# Designing a minibinder for glycine cleavage system H protein

The target was a bacterial glycine cleavage system H protein.

Target sequence: MRPQDRSYLESHEWALLEDNIAIIGITDFAVEQLGELVFLELPETGITVDRGDTLGEIESVKAVSEFYSPVAGTVTEVNAGLPDALEPLQENPLDKGWLVKIQVQDATAVEGLLDAAGYEEVVSTQS

Starting minibinder sequence: MSPPEVDFSEENDPELRELLEERFELIETELILKKRAEESGSEELKKRVVRDFNRHLYDVRRKIKEYLKRKGLPGVKQSFPNLPPR

Predicted starting complex, target first:
């Protein structure tokens, strides 16, 4: 069901690798668990992160969470309009609701991450 | 029963509870004003409401995070079920 063109974390972030740019977001399952979104903090461009580092924070009416980088690299772009208008994240987190773009060294950046089937297994154990 | 998330409704520390109440009041006010802005058909007014309240909510969230860090409480880091701690 969820897109097979990208990789996933057990913590519900996704990474779509296009050339040497990894597009990062959170899944529809994560948004469902959060509920109605009210706040988003994105990182500054130019910072360097490792896999598992905090990229930012997201808050709903009932919950606050940090979201993590699936990959190591340099943040080159953020979805800068999103903090002012959260509907793309709320309604379309797998596409229009992308959060961050990270420049990676090569395709090994996503090695070891879950594919869509592995992520479906995580969701099934949490549902 | 759902796995525990940050439970803002059952806080028993008066100082944290006051901060959480401030947070909820800001969120409620923002949602009302955002809905009115949507009904007016003005996307620019809606963005202004969100932007204005983001500034205040950020301050309250920062105070909550600083309080939790001083007390050694993990509350902010448990927003998703099964998310690993940082």
């Amino acid at each position: 069901m969820r897109p097979q063109d990208r990789s996933y974390l057990e913590s519900h972030e996704w990474a779509l690798l296009e050339d040497n740019i990894a597009i990062i977001g959170i899944t529809d399952f994560a948004v469902e668990q959060l509920g109605e979104l009210v706040f988003l903090e994105l990182p500054e461009t130019g910072i360097t992160v490792d896999r598992g580092d905090t990229l930012g924070e997201i808050e709903s009416v009932k919950a606050v969470s940090e979201f993590y980088s699936p990959v190591a690299g340099t943040v080159t772009e953020v979805n800068a309009g999103l903090p002012d208008a959260l509907e793309p994240l709320q309604e379309n987190p797998l596409d229009k609701g992308w959060l961050v773009k990270i420049q990676v060294q090569d395709a090994t950046a996503v090695e070891g991450l879950l594919d869509a089937a592995g992520y479906e297994e995580v969701v099934s154990t949490q549902s | 029963m759902s796995p525990p998330e940050v439970d803002f409704s059952e806080e028993n520390d008066p100082e944290l509870r006051e901060l959480l109440e401030e947070r909820f009041e800001l969120i409620e006010t923002e949602l009302i004003l955002k809905k009115r802005a949507e009904e007016s058909g003005s996307e620019e007014l809606k963005k202004r409401v969100v932007r204005d309240f983001n500034r205040h909510l950020y301050d309250v969230r920062r105070k909550i995070k600083e309080y939790l860090k001083r007390k050694g409480l993990p509350g902010v880091k448990q927003s998703f079920p099964n998310l690993p701690p940082r």

Every structure and binding outcome described here was predicted by computation, not measured.

## 1. Glu30Met/Leu31Val

Per the model, Glu30Met/Leu31Val probably left recognition of the target unchanged. Both changes lay in the binder's first helix, where one removed a negative charge and the other shortened a hydrophobic side chain. Neither the starting sequence nor this design was placed reliably on the target, so no contacts could be compared. The starting sequence remained the template, the best design so far and the basis for the next.

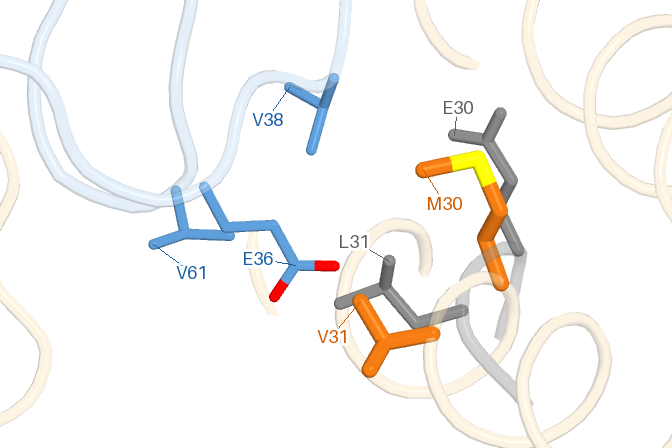
Leu31Val and Glu30Met are shown with target Glu36, Val38 and Val61, with old side chains in gray, new ones in orange and target residues in blue. Only one of the repeated predictions is pictured each time, with dashes for its possible hydrogen bonds; the text follows the consensus of the predictions, so the two can differ.

## 2. Pro84Asn

The takeaway for Pro84Asn was that predicted binding held steady. A flexible, polar residue replaced proline in the binder's C-terminal loop, but the binding mode stayed uncertain. The change was not kept.

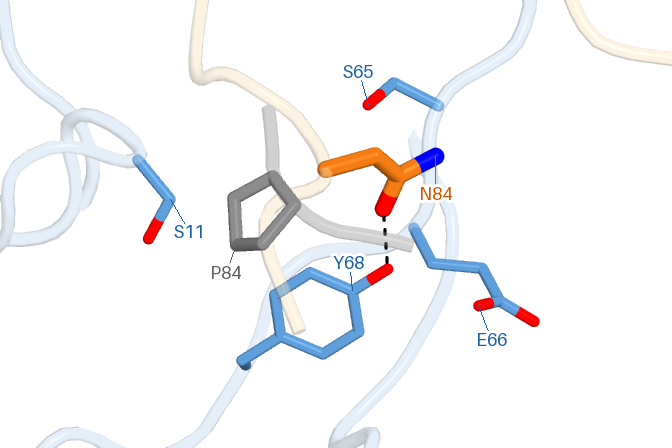
Pro84Asn is shown with target Ser11, Ser65, Glu66 and Tyr68.

## 3. Arg23Thr/Pro81Thr

Modeling suggested that, with Arg23Thr/Pro81Thr, the binder lost affinity for the target. The design gave up a positive charge in the first helix and a rigid proline near the C terminus. Losing arginine could be costly against this acidic target, but without a dependable pose, contacts could not explain the result. Both changes were discarded.

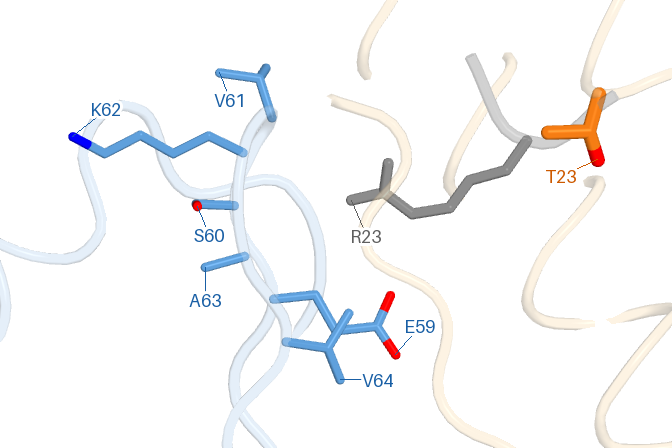
Arg23Thr is shown with target residues Glu59 through Val64.

## 4. Arg61His/Val76Tyr

If Arg61His/Val76Tyr were introduced, binding was expected to stay about the same. A shorter, mostly neutral residue replaced arginine in the binder's second helix, and an aromatic ring entered the following loop. Like its template, the design found no convincing position on the target, so it revealed little about either site. The template was retained.

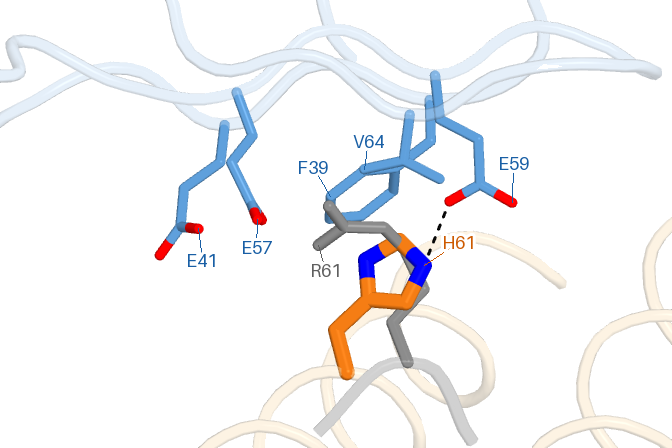
Arg61His is shown with target Phe39, Glu41, Glu57, Glu59 and Val64.

## 5. Val76Gln

Val76Gln was evaluated for its effect on binding, and the prediction was strongly favorable. The binder now adopted a defined pose, although Gln76 itself made no consistent contact with the target. Contacts at this position therefore did not explain the gain. Exchanging a branched, hydrophobic residue for a flexible, polar one may have helped the loop and the adjoining strand settle. This design became the template.

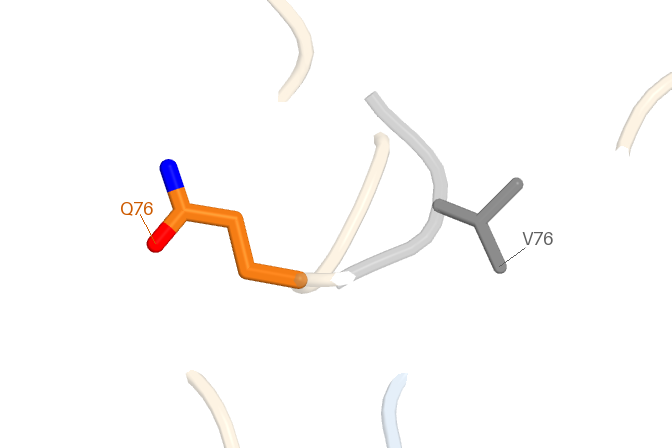
Val76Gln is shown with the old binder laid onto the new pose and no target residue close enough to be drawn.

## 6. Met1Asn/Arg23Asn

Per the model, Met1Asn/Arg23Asn probably impaired recognition of the target severely. In the template, binder Met1 had packed against target Ala30, Leu34 and Ser65 and used its backbone to hydrogen-bond with Ser11 and Glu13. Binder Arg23 had formed a salt bridge with target Glu59 and a hydrogen bond to the Ser60 backbone.

With asparagine at both positions, the defined pose disappeared. Asparagine offers neither methionine's hydrophobic surface nor arginine's charge and reach. Both designs lacking Arg23 had fared worse, suggesting a need for that residue, although each carried a second change. The template stood.

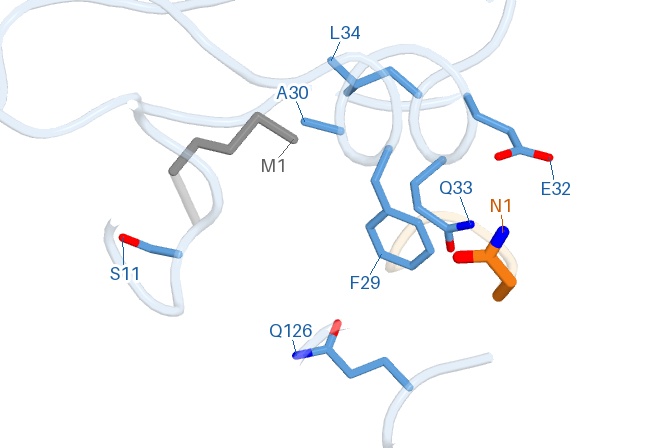
Met1Asn is shown with the variant laid onto the earlier design's pose, near target residues including Ser11, Ala30 and Leu34.

## 7. Ser79Ala/Phe80Met

For Ser79Ala/Phe80Met, the takeaway was that predicted binding deteriorated. Both positions lay in the binder's short strand. Ser79 had grazed target Ala63, whereas Ala79 grazed Val64, and Met80 packed against target Val64 as Phe80 had. Elsewhere, binder Met1 gained packing with target Glu66, and binder Arg23 with target Glu59.

The contacts gave no clear reason for the decline. A rigid aromatic ring may have covered Val64 better than flexible methionine, or alanine may have suited the strand less well. Neither change was kept.

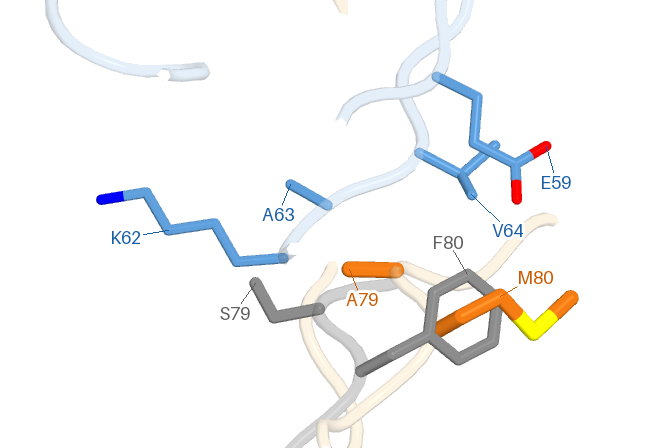
Phe80Met and Ser79Ala are shown with target Glu59, Lys62, Ala63 and Val64.

## 8. Leu31Met/Glu38Gln

Modeling suggested that the binder retained its affinity with Leu31Met/Glu38Gln. In the first helix, Leu31 had packed against target Glu36, which Met31 only brushed. Binder Glu38 had sat near the like charge of target Glu87, while neutral Gln38 had no persistent partner. Relief of repulsion may have offset the looser packing, or both effects may have been minor. The template was unchanged.

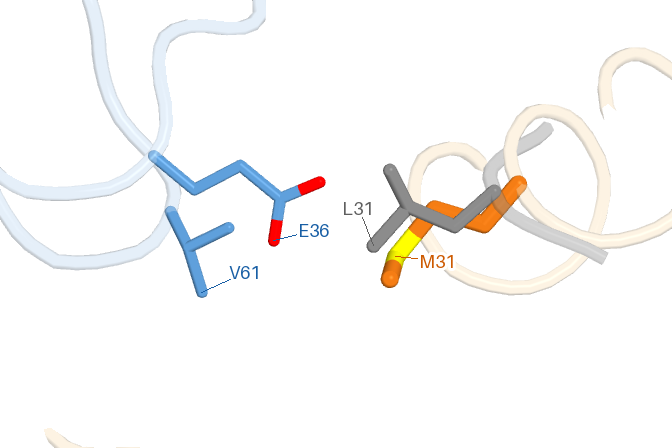
Leu31Met is shown with target Glu36 and Val61.

## 9. Pro4Ser/Arg61Lys

With Pro4Ser/Arg61Lys introduced, binding was expected to weaken. Pro4, in the binder's N-terminal loop, had lightly touched target Ala63 and Ser65, and serine lost those contacts. Binder Arg61 had packed against target Phe39 and Glu59 and formed salt bridges with Glu41, Glu57 and Glu59. Lys61 preserved these interactions except for the bridge to Glu41.

Arginine's broad guanidinium group probably spanned the acidic cluster better than lysine's compact amine, though the loss of proline may also have contributed. The earlier histidine substitution had been neutral, but in a template with no established interface to lose. The design was set aside.

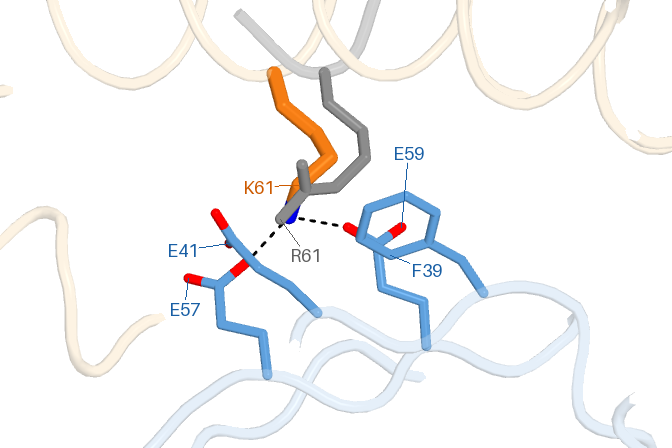
Arg61Lys is shown with target Phe39, Glu41, Glu57 and Glu59.

## 10. Leu57Phe/Lys71Gln

Leu57Phe/Lys71Gln was assessed next, and the computed effect on binding was favorable. Both changes lay in the binder's second helix, and the pose shifted. Leu57 had packed against target Phe39, whereas Phe57 reached both Phe39 and Glu59. Position 71 had no lasting target contact before or after. The larger ring, well suited to an exposed aromatic partner, was the likelier source of the gain, but it was not tested alone. Both changes entered the template.

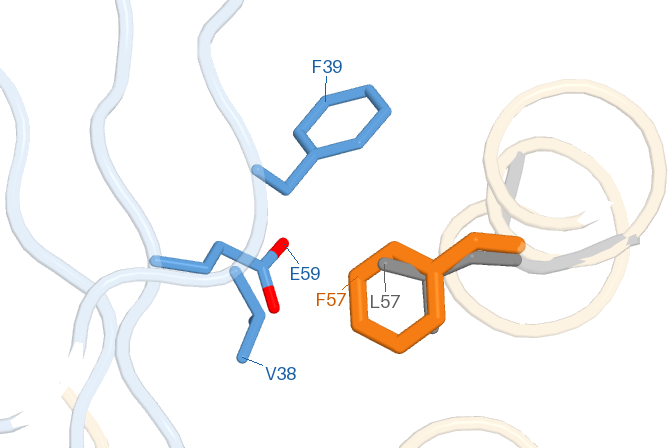
Leu57Phe is shown with target Val38, Phe39 and Glu59.

## 11. Leu31Tyr/Gln78Val

Per the model, Leu31Tyr/Gln78Val probably enhanced recognition of the target. Binder Leu31 by now only skimmed target Glu36, and tyrosine did the same. In the binder's strand, Val78 kept the backbone hydrogen bonding that Gln78 had made with target Val64 and added packing against that residue. The pose shifted again, and binder Gln76 gained a backbone hydrogen bond with the backbone of target Glu66.

Valine favors strand conformations and offers a hydrophobic partner for Val64, so it plausibly tightened the pairing of the two strands. A contribution from Tyr31 could not be excluded. Both changes were carried forward.

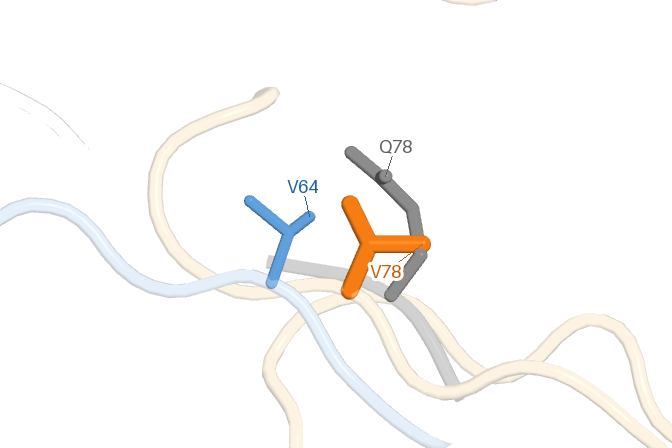
Gln78Val is shown with target Val64.

## 12. Leu19Ile/Tyr58Ile

The takeaway for Leu19Ile/Tyr58Ile was that modeled binding improved. Position 19, in the binder's first helix, had no regular contact with the target in either form. In the second helix, Ile58 packed against target Phe39 as Tyr58 had, while binder Arg61 lost its packing with target Glu59. These contacts did not account for the gain, although a compact aliphatic residue may have fitted more comfortably beside Phe39. This design became the template.

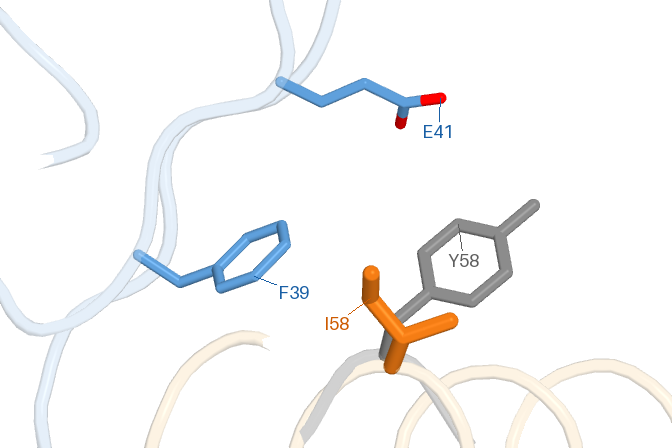
Tyr58Ile is shown with target Phe39 and Glu41.

## 13. Glu44Ala/Leu83Tyr

Modeling suggested that, after Glu44Ala/Leu83Tyr, the binder kept about the same affinity. Neither position 44 in its second helix nor position 83 in its C-terminal loop engaged the target consistently with either residue, which probably explained the tolerance. The changes were not adopted.

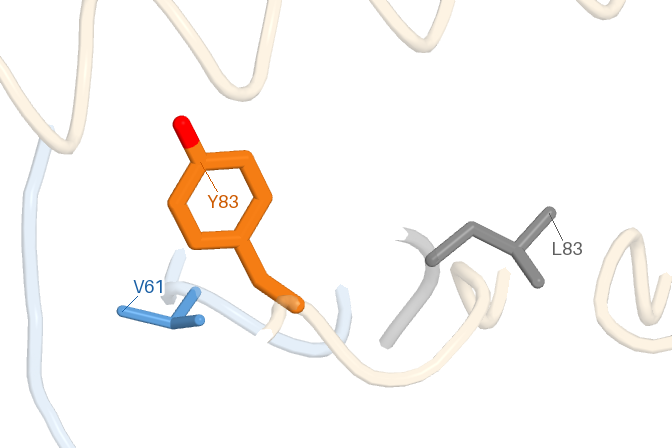
Leu83Tyr is shown near target Val61, with the old binder laid onto the new pose.

## 14. Phe57Met/Arg61Tyr

If Phe57Met/Arg61Tyr were introduced, binding was predicted to weaken sharply. Binder Phe57 had packed against target Val38, Phe39 and Glu59, but methionine reached only Phe39. Binder Tyr61 packed against target Glu57 and Val64 and hydrogen-bonded to Glu66, giving up arginine's contact with Phe39 and its salt bridges to Glu41, Glu57 and Glu59.

Farther away, binder Lys46 and Arg51 lost their salt bridges to target Glu87 and Asp84, respectively. Binder Lys77 gained packing with target Ser65, and the repulsive approach of binder Glu38 to target Glu87 disappeared. Removing the ring and the charge together appeared to dislodge the second helix, although their separate effects were unresolved. The template was retained.

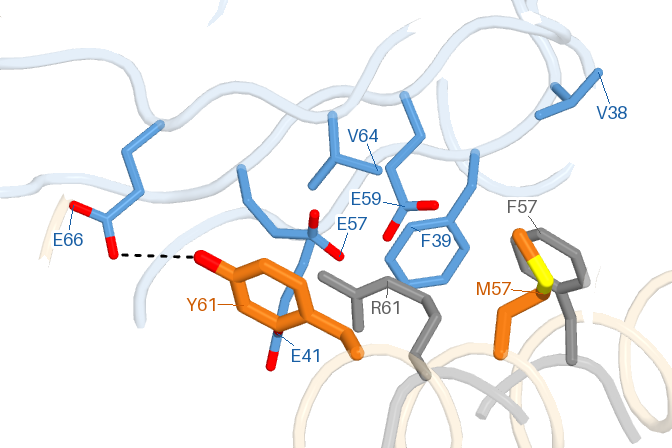
Arg61Tyr and Phe57Met are shown with target Val38, Phe39, Glu41, Glu57, Glu59, Val64 and Glu66.

## 15. Ile32Glu/Asp59Pro

Ile32Glu/Asp59Pro was evaluated for its effect on binding, and the prediction was neutral. The positions lay in the binder's first and second helices, respectively, and neither held a stable target contact before or after. Proline usually destabilizes a helix, so this outcome offered little assurance about folding. Neither change was kept.

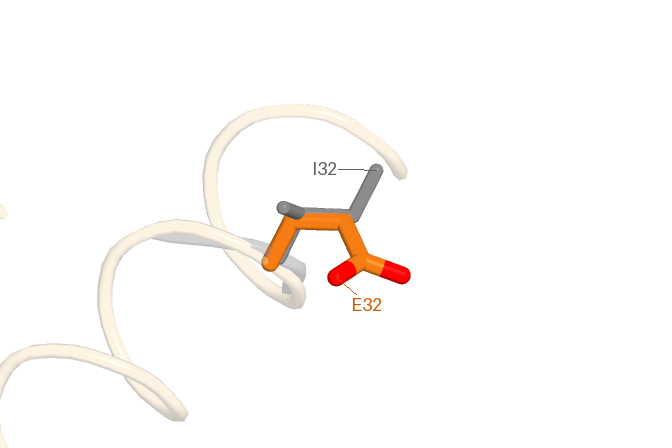
Ile32Glu is shown with no target residue close enough to be drawn.

## 16. Asn54Phe/Gly75Ala

Per the model, Asn54Phe/Gly75Ala probably caused a large drop in recognition of the target. Asn54, in the binder's second helix, had packed against target Phe39 and hydrogen-bonded to the backbone of target Pro83. Phenylalanine kept the packing but could not supply the hydrogen bond. In the binder's loop, Ala75 lost glycine's faint contact with target Glu57.

Binder Phe53, Phe57 and Arg61 also lost interactions with target Val38, Glu59 and Glu41, respectively. The bulky ring may have pushed the helix out of position, or alanine may have restricted a turn that needed glycine. The design was dropped.

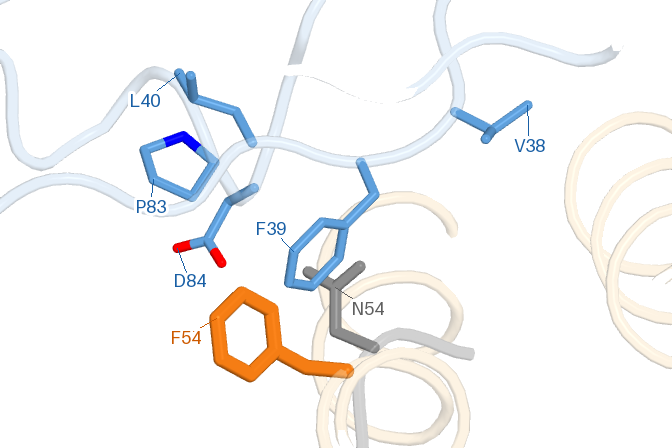
Asn54Phe is shown with target Val38, Phe39, Leu40, Pro83 and Asp84.

## Best design and what the predictions favored

Design 12 was the best overall, with a confidently modeled interface and far better predicted binding than the start. It carried Leu19Ile/Leu31Tyr/Leu57Phe/Tyr58Ile/Lys71Gln/Val76Gln/Gln78Val.

Final sequence: MSPPEVDFSEENDPELREILEERFELIETEYILKKRAEESGSEELKKRVVRDFNRHFIDVRRKIKEYLKRQGLPGQKVSFPNLPPR

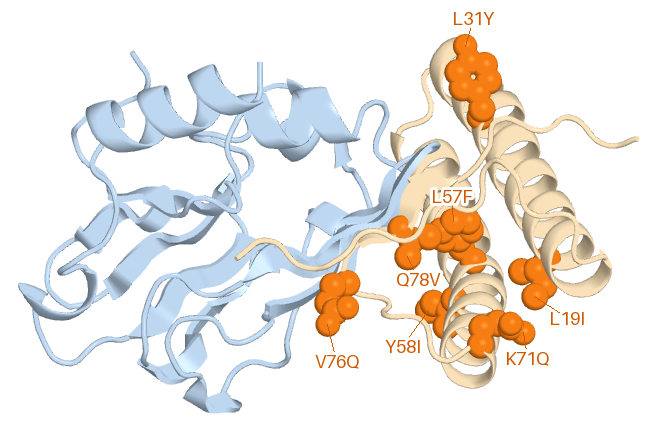
The final complex is shown with the target in pale blue, the binder in pale orange and side chains that differ from the start as orange spheres.

The predictions favored hydrophobic cover for target Val38 and Phe39. Binder Phe57 spanned both, supported by Ile27 and Phe53 on Val38 and Ile58 on Phe39. Beside them, small, polar Asn54 hydrogen-bonded to the target's Pro83 backbone.

Around this patch, the models favored long, positively charged side chains. Binder Arg61 engaged target Glu41, Glu57 and Glu59, with Lys65 sharing the first two and Arg23 also pairing with Glu59. Binder Lys46 and Arg51 met target Glu87 and Asp84, respectively.

The favored design also paired backbones along a target strand. Binder Gln76, Val78 and Phe80 hydrogen-bonded to and packed against target Glu66, Val64 and Lys62, respectively. Glutamine suited position 76, the only place where a lone change improved predicted binding, and hydrophobic residues suited positions 78 and 80.

Once the interface had formed, the predictions disfavored replacing binder Arg23 or Arg61, exchanging Phe57 or Phe80 for methionine, and enlarging Asn54 or Gly75. Each of these warnings came from paired changes, so the cost of any single substitution remained an inference.